Substitutions in a nanobody against an Acinetobacter DUF4054 domain-containing protein

Target, the DUF4054 domain-containing protein: MNQESIMKVYEVGAFEKYEEGFHAFYRTLDKAKALRLCEKVQEHMLKIPKIDLSASDEEYKAHMEVCALTDKEFKNSTGVDLSLSDYANGFYEIQVHGFDLD

Starting nanobody, numbered sequentially like the target: QVQLAESGGGLVQPGGSLRLSCSASGGDLRIYAMGWYRQAPGKQRELVASIDPYPNGNTNYADSVKGRFTISRDNVEKRVYLEMNNLKPEDTAVYYCNALSHSGRYWGQGTQVTVSS

Folding the sequences together gives this model.
Amino acid sequence: MNQESIMKVYEVGAFEKYEEGFHAFYRTLDKAKALRLCEKVQEHMLKIPKIDLSASDEEYKAHMEVCALTDKEFKNSTGVDLSLSDYANGFYEIQVHGFDLD
Amino acid sequence: QVQLAESGGGLVQPGGSLRLSCSASGGDLRIYAMGWYRQAPGKQRELVASIDPYPNGNTNYADSVKGRFTISRDNVEKRVYLEMNNLKPEDTAVYYCNALSHSGRYWGQGTQVTVSS
Repeated sequence: MNQESIMKVYEVGAFEKYEEGFHAFYRTLDKAKALRLCEKVQEHMLKIPKIDLSASDEEYKAHMEVCALTDKEFKNSTGVDLSLSDYANGFYEIQVHGFDLD
Repeated sequence: QVQLAESGGGLVQPGGSLRLSCSASGGDLRIYAMGWYRQAPGKQRELVASIDPYPNGNTNYADSVKGRFTISRDNVEKRVYLEMNNLKPEDTAVYYCNALSHSGRYWGQGTQVTVSS
């Protein structure tokens, strides 16, 4: 006897570590796919170098080029169009959240 | 898109004080490092004070203003402040608020501070 289960949706998103908000950017019914995407997001975010206010205008322009290249590589690898730099900071943590679709 | 607007500039005598305010809209200020820059005529823009993103809030100052200037931020009201005490003629400049993250760097229009007798 197969158990009918509640259909679950899995969201990949940016969790606000200190304010408990969640900003989903991908949804799927496939848990394994959500987990793999979460890992890919985390892997690519590590490629974004640190930057601070001491950066010159030229250093900041170069930083933006690295961010854009990283986003392009991520899209090529996963098919998901995401600006990783929006979430590549200490305020967010990438997570997978499951929800029931009653 | 973050938009920044400075206020609080003006004319003040040497030894005086001013408080600059920077209001932000159109974004989540918590993720931005915030700073105050100044530019006097004929000189390059220089970083005067900075404050790290929430929650750390570490501050840094240019040597020329240490002990006289204090940066602070209010993430709920989306404001950044620069308290300037014991002002000197060499502090005369246009002061700019700046926000920086991995995804963007934004500038205000500037506010004039003039320290003169």

All structures and binding outcomes here are computational predictions, and none has been measured.

Candidate 1. Carrying Tyr54Asn, Leu100Tyr and Arg105Ala, the binder is predicted to greatly underperform the starting design, which remains the template. In the template, CDR2 Tyr54 lies against target Tyr18 and Phe91 and hydrogen-bonds to Glu19. In CDR3, Leu100 packs against target Ile51, Asp52, Leu53 and Tyr60, while Arg105 bonds to the backbone of target Leu53 and Ala55. The candidate has no reliable pose, and the loss cannot be assigned to any one substitution.

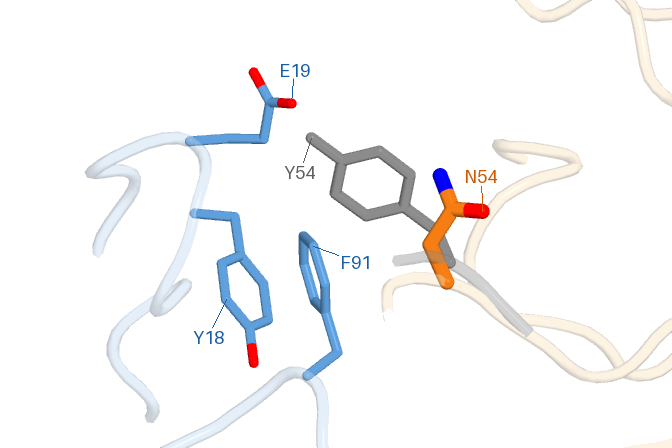
Tyr54Asn, laid onto the template's pose near target Tyr18, Glu19 and Phe91, with the old side chain gray, the new one orange and target residues blue. Here and below, any dashes link polar atoms that lie close in one sampled model; the text goes by what most predictions agree on, which may be fewer bonds.

Candidate 2. With His102Met, the modelled interaction with the target suffers. CDR3 His102 rests against target Ile48, Ser85 and Ala88 and hydrogen-bonds to His63 and the Ala88 backbone. Methionine offers bulk but little hydrogen bonding, and the variant cannot be placed with confidence. This pocket probably needs a polar partner.

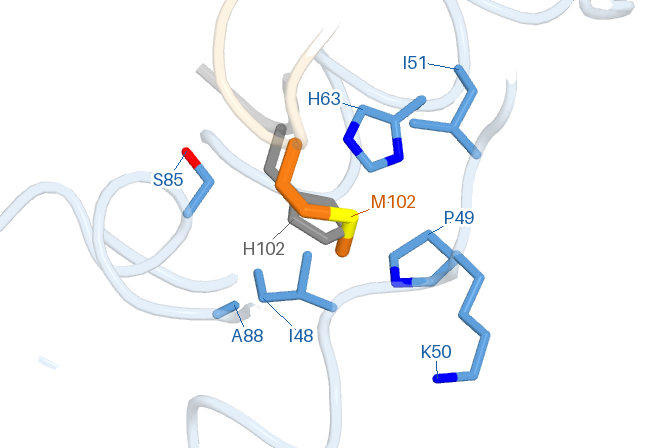
His102Met among target Ile48, His63, Ser85 and Ala88.

Candidate 3. The Ser101Asp variant is expected to bind far less strongly than the template. CDR3 Ser101 hydrogen-bonds to target Tyr60 through its backbone. Aspartate could in principle keep that bond, yet no dependable pose emerges. The old contact does not explain this, although an added negative charge may be unwelcome on an acidic target.

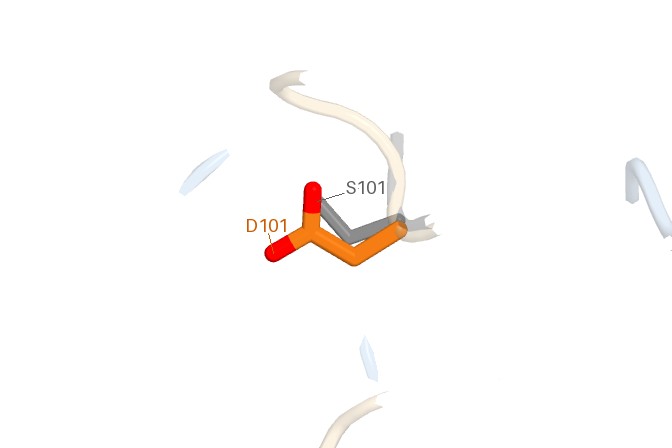
Ser101Asp, with no target residue near enough to draw.

Candidate 4. Judged against the template, Leu100Phe, Ser103Trp and Gly104Ile together confer greatly diminished predicted binding. In the template, Leu100 is already surrounded by target residues, Ser103 only grazes target Tyr60, Met64, Ser85 and Asp86, and the Gly104 backbone bonds to Tyr60. All three CDR3 side chains grow, and the binding mode becomes uncertain. Crowding or a distorted loop is plausible, but the individual effects are unresolved.

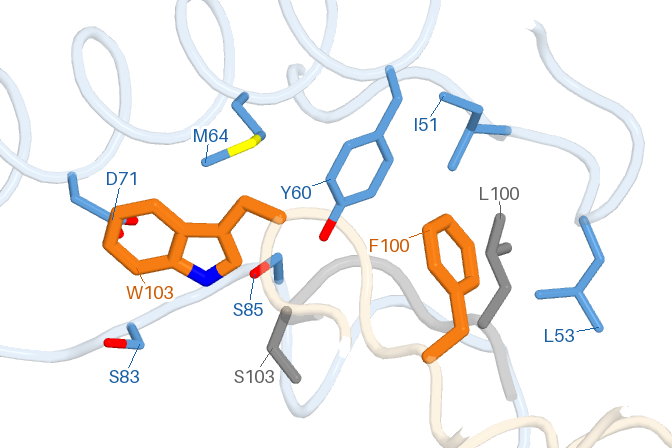
Ser103Trp and Leu100Phe near target Ile51, Leu53, Tyr60, Met64 and Ser85.

Candidate 5. Carrying Ile31Lys, Ser101Tyr and Ser103Arg, the binder is greatly improved in predicted binding and becomes the template. In CDR1, Lys31 keeps isoleucine's packing against target Phe91 and makes a backbone hydrogen bond to Asn89. Tyr101 retains the backbone bond to target Tyr60, adds bonds to the Ser85 and Asp86 backbone, and lies against Asp86 and Asn89. Arg103 reaches target Met64 and Ser85, hydrogen-bonding to the latter. The longer side chains appear to engage surface that the serines left unused, and added positive charge may suit the target. The gain belongs to the set, and comes despite binder Tyr54 losing its contacts with target Glu19 and Phe91.

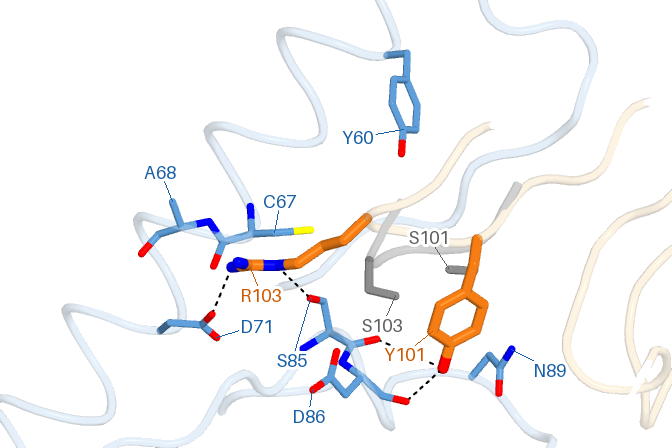
Ser103Arg and Ser101Tyr near target Tyr60, Cys67, Ser85, Asp86 and Asn89.

Candidate 6. Given Asn98Lys and His102Asn, computed binding rises, and this candidate becomes the template. At the base of CDR3, Lys98 keeps asparagine's packing against target Leu53 and adds a hydrogen bond to its backbone. Asn102 preserves histidine's bond to target His63, gives up the Tyr60 and Ala88 contacts, and bonds to Asn89 and the Ser85 backbone. An amide can both donate and accept hydrogen bonds, which seems to suit this pocket, though either substitution could account for the gain.

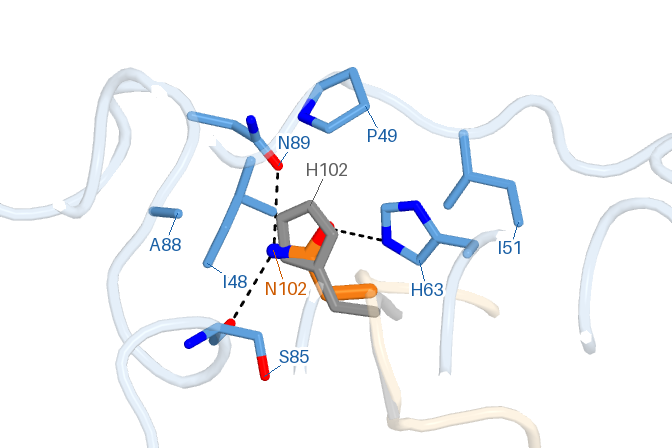
His102Asn among target His63, Ser85, Ala88 and Asn89.

Candidate 7. The binder carrying Asn56Asp roughly matches the template in predicted binding, and the template is kept. Neither side chain at this CDR2 position touches the target consistently. Binder Asp28 loses its contacts with target Glu16 and Glu20 at no evident cost, suggesting that they contribute little.

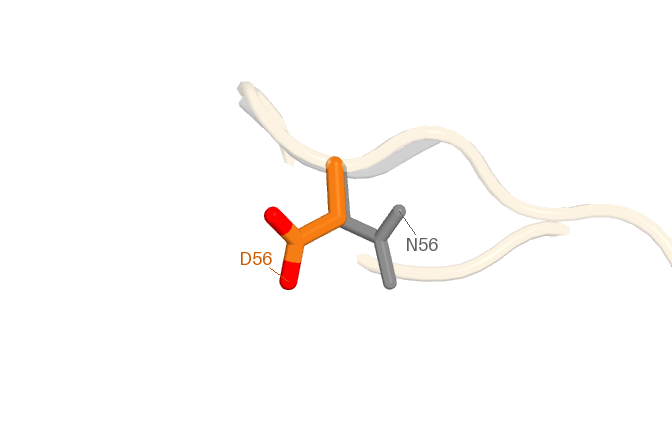
Asn56Asp, with no target residue within drawing distance.

Candidate 8. With Ala33His, the predicted interaction suffers badly. CDR1 Ala33 sits against target Leu53. Histidine keeps that contact, touches Asp52 and hydrogen-bonds to the Ile51 backbone, while binder Asp28 loses contacts with target Glu16, Glu19 and Glu20. The new contacts do not translate into a gain, perhaps because the ring takes up room that the target loop needs and shifts CDR1.

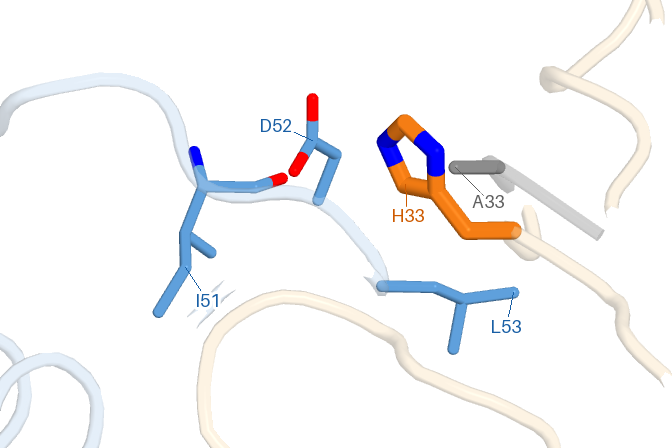
Ala33His beside target Ile51, Asp52 and Leu53.

Candidate 9. The variant with Leu100Val, Tyr101Asn and Arg103Ser is predicted to bind much less strongly than the template. Val100 still meets target Ile51 and Leu53 but no longer reaches Tyr60. Asn101 loses tyrosine's packing on target Asp86 and its bond to the Ala88 backbone. In the template, Arg103 forms a salt bridge with target Asp86, hydrogen-bonds to Tyr60, Ser83 and Ser85, and lies along Met64 and Cys67, whereas Ser103 only rests against Ser85. Shortening all three side chains seems to leave CDR3 with too little grip.

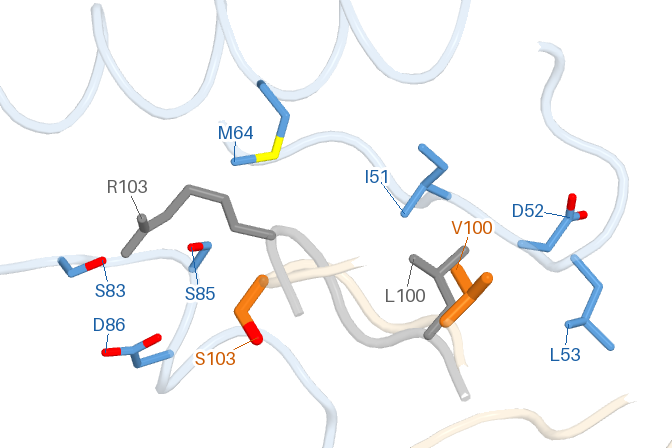
Arg103Ser and Leu100Val near target Ile51, Leu53, Met64, Ser85 and Asp86.

Candidate 10. Judged against the template, Arg105Asn confers diminished binding in the model. Arg105 packs against target Tyr60 and now forms a salt bridge with Asp57. The shorter, neutral asparagine keeps the packing but cannot supply the ion pair, which is the likely reason for the decline.

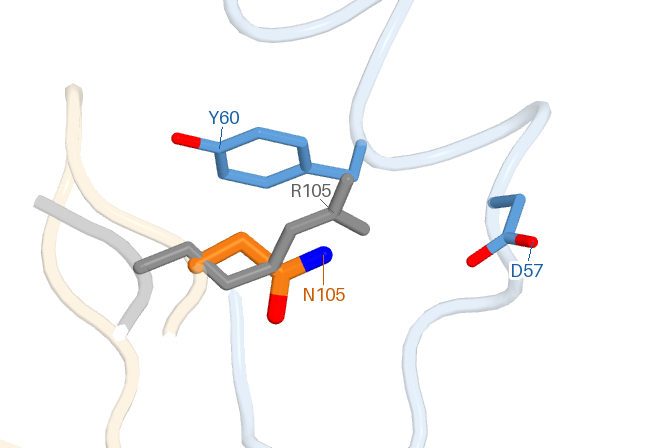
Arg105Asn beside target Asp57 and Tyr60.

Candidate 11. Carrying Asp28Asn and Lys98Ile, the binder is severely impaired in predicted binding. CDR1 Asp28 touches target Glu16, Glu19, Glu20 and Phe91, despite the like charges nearby. Asparagine removes that repulsion but makes no lasting contact. Ile98 still packs against target Leu53 but cannot hydrogen-bond to its backbone as lysine does. Binder Leu100 also loses target Tyr60, and binder Tyr101 loses its bond to Ala88. Any benefit from neutralizing Asp28 is hidden in this pairing.

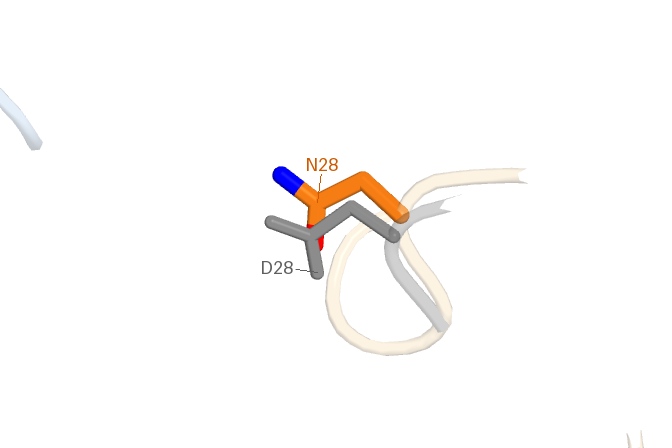
Asp28Asn, with the template binder laid onto the candidate's pose and no target residue close enough to draw.

Candidate 12. Given Lys98Ile and Arg103Gly, predicted binding drops. Ile98 again lacks the bond to the target Leu53 backbone. Gly103 merely brushes target Met64 and Ser85, giving up arginine's hydrogen bonds and its salt bridge with Asp86. A new salt bridge between framework Arg45 and target Asp57 does not make up the difference. Both substitutions remove a positive charge and polar contacts, so either may be responsible.

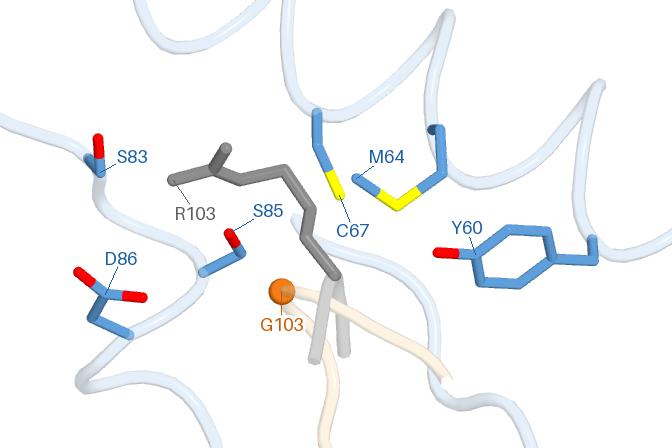
Arg103Gly near target Tyr60, Met64, Cys67, Ser85 and Asp86.

Candidate 13. The binder carrying Leu100Ile and Asn102Ile is expected to underperform the template by a wide margin. No trustworthy pose is found. Ile102 cannot reproduce asparagine's hydrogen bonds to target His63, Ser85 and Asn89, consistent with the methionine result in candidate 2. Ile100 branches closer to the backbone than leucine and may also fit less well among target Ile51, Leu53 and Tyr60.

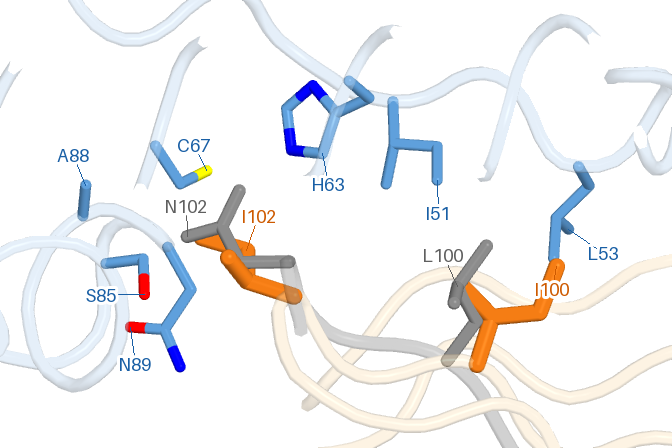
Asn102Ile and Leu100Ile near target Ile51, Leu53, His63, Ser85 and Asn89.

Candidate 14. With Asn56Asp, Asn102Leu and Arg103Ser, the computed interaction suffers heavily. The binder again lacks a convincing placement. Asn56Asp alone makes little difference in candidate 7, which points toward the CDR3 pair. Leu102 puts hydrocarbon where asparagine bonds to target His63, Ser85 and Asn89, and Ser103 cannot form arginine's salt bridge with target Asp86.

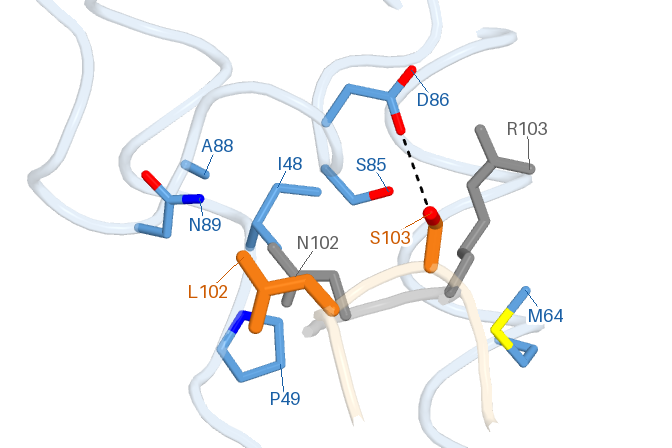
Asn102Leu and Arg103Ser near target Met64, Ser85, Asp86 and Asn89.

Candidate 15. The Tyr101Asn variant is modelled to bind far less strongly than the template. Tyrosine lies against target Asp86 and bonds to the Ala88 backbone, while asparagine makes only a backbone hydrogen bond to target Tyr60, as the original serine does. This isolates position 101 and suggests that the ring's reach and packing matter. The substitution could by itself explain much of the loss in candidate 9.

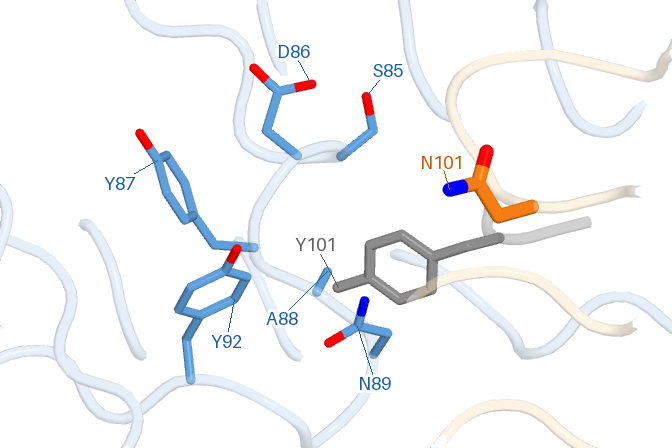
Tyr101Asn beside target Ser85, Asp86, Ala88 and Asn89.

Candidate 16. Judged against the template, Arg30Phe confers sharply diminished predicted binding. CDR1 Arg30 packs against target Tyr18 and Phe91 and forms a salt bridge with Glu19. Phenylalanine touches all three but carries no charge. Binder Lys31 picks up a salt bridge with target Glu16 without rescuing the result. This patch, though partly aromatic, apparently needs a cation at position 30.

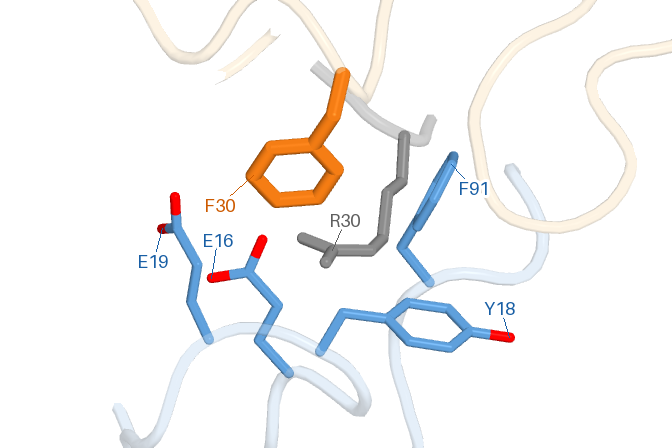
Arg30Phe among target Glu16, Tyr18, Glu19 and Phe91.

Candidate 17. Carrying Gly57Tyr, the binder is improved in predicted binding and becomes the template. Neither glycine nor tyrosine at this CDR2 position makes a persistent contact with the target, and the only change noted elsewhere is that binder Arg103 stops packing against target Ser85. The contacts do not explain the gain. Replacing glycine might stiffen the loop, but that is conjecture.

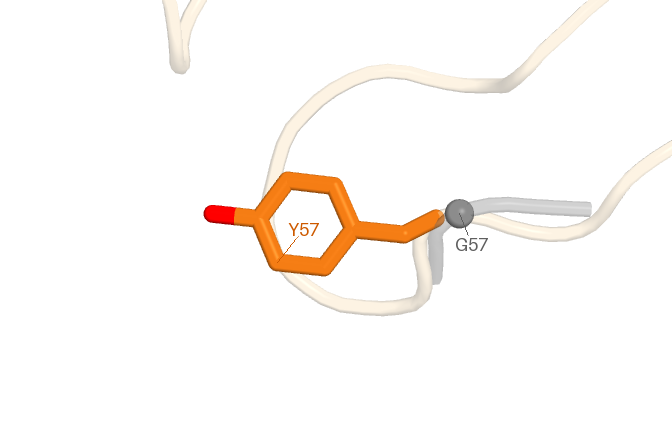
Gly57Tyr, with no target residue near enough to be shown.

Candidate 18. Given Gly27Asp, Gly35Asp and Asn102Asp, predicted binding drops steeply. In the template, CDR1 Gly27 lightly touches target Glu19 and Glu20, and Gly35 lightly touches target Leu53. The candidate, which has no well-defined pose, introduces carboxylates at both sites. Asp102 also lacks the amide donor of asparagine, which bonds to the target Ser85 backbone. Added negative charge is a plausible cause, though the three effects cannot be separated.

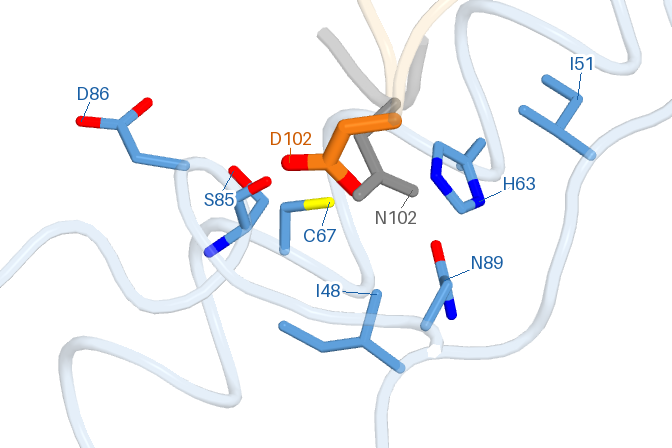
Asn102Asp, laid onto the template's pose near target His63, Ser85, Asp86 and Asn89.

The best design overall is candidate 17, which carries Ile31Lys, Gly57Tyr, Asn98Lys, Ser101Tyr, His102Asn and Ser103Arg. It has a confidently modelled interface and is predicted to bind far better than the starting design.

Final sequence: QVQLAESGGGLVQPGGSLRLSCSASGGDLRKYAMGWYRQAPGKQRELVASIDPYPNYNTNYADSVKGRFTISRDNVEKRVYLEMNNLKPEDTAVYYCKALYNRGRYWGQGTQVTVSS

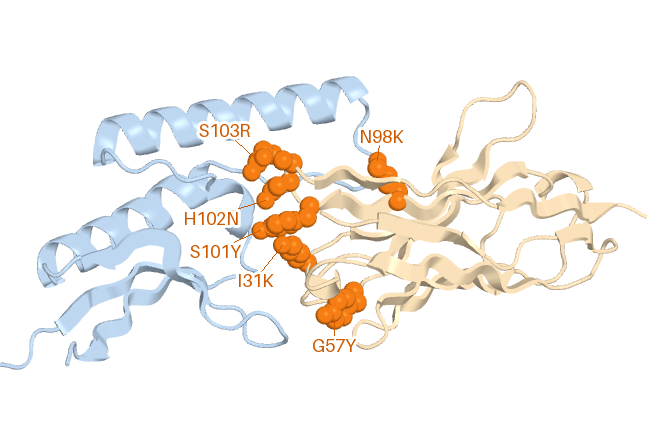
The final complex, with the target pale blue, the binder pale orange and side chains that differ from the start shown as orange spheres.

The predictions favor a binder whose CDR3 combines packing with hydrogen bonds. Position 101 is best served by tyrosine, lying against target Asp86 and bonding to the nearby backbone. Position 102 favors a neutral side chain that can hydrogen-bond to target His63, with asparagine in the best design. Leucine at 100 spans target Ile51, Leu53 and Tyr60, although its alternatives are tested only in combination. Around target Leu53, the favored arrangement is a small Ala33, with Lys98 and framework Tyr37 bonding to the target backbone.

The predictions also favor long, positive side chains opposite the target's carboxylates: binder Arg30 with target Glu19, Arg105 with Asp57, and Arg103 with Asp86. Single substitutions support the first two, while the case for Arg103, like that for Lys31 and Lys98, rests on combined changes. Binder Lys31 and Tyr54 help cover the aromatic patch of target Tyr18, Phe91 and Tyr92, and binder Tyr57 is favored for reasons that remain unclear.

On these predictions, the things to avoid are hydrophobic side chains at 102, small ones at 101, bulk at 33, loss of the charge at 30 or 105, and new acidic residues at the interface, although aspartate is tolerated away from it at 56.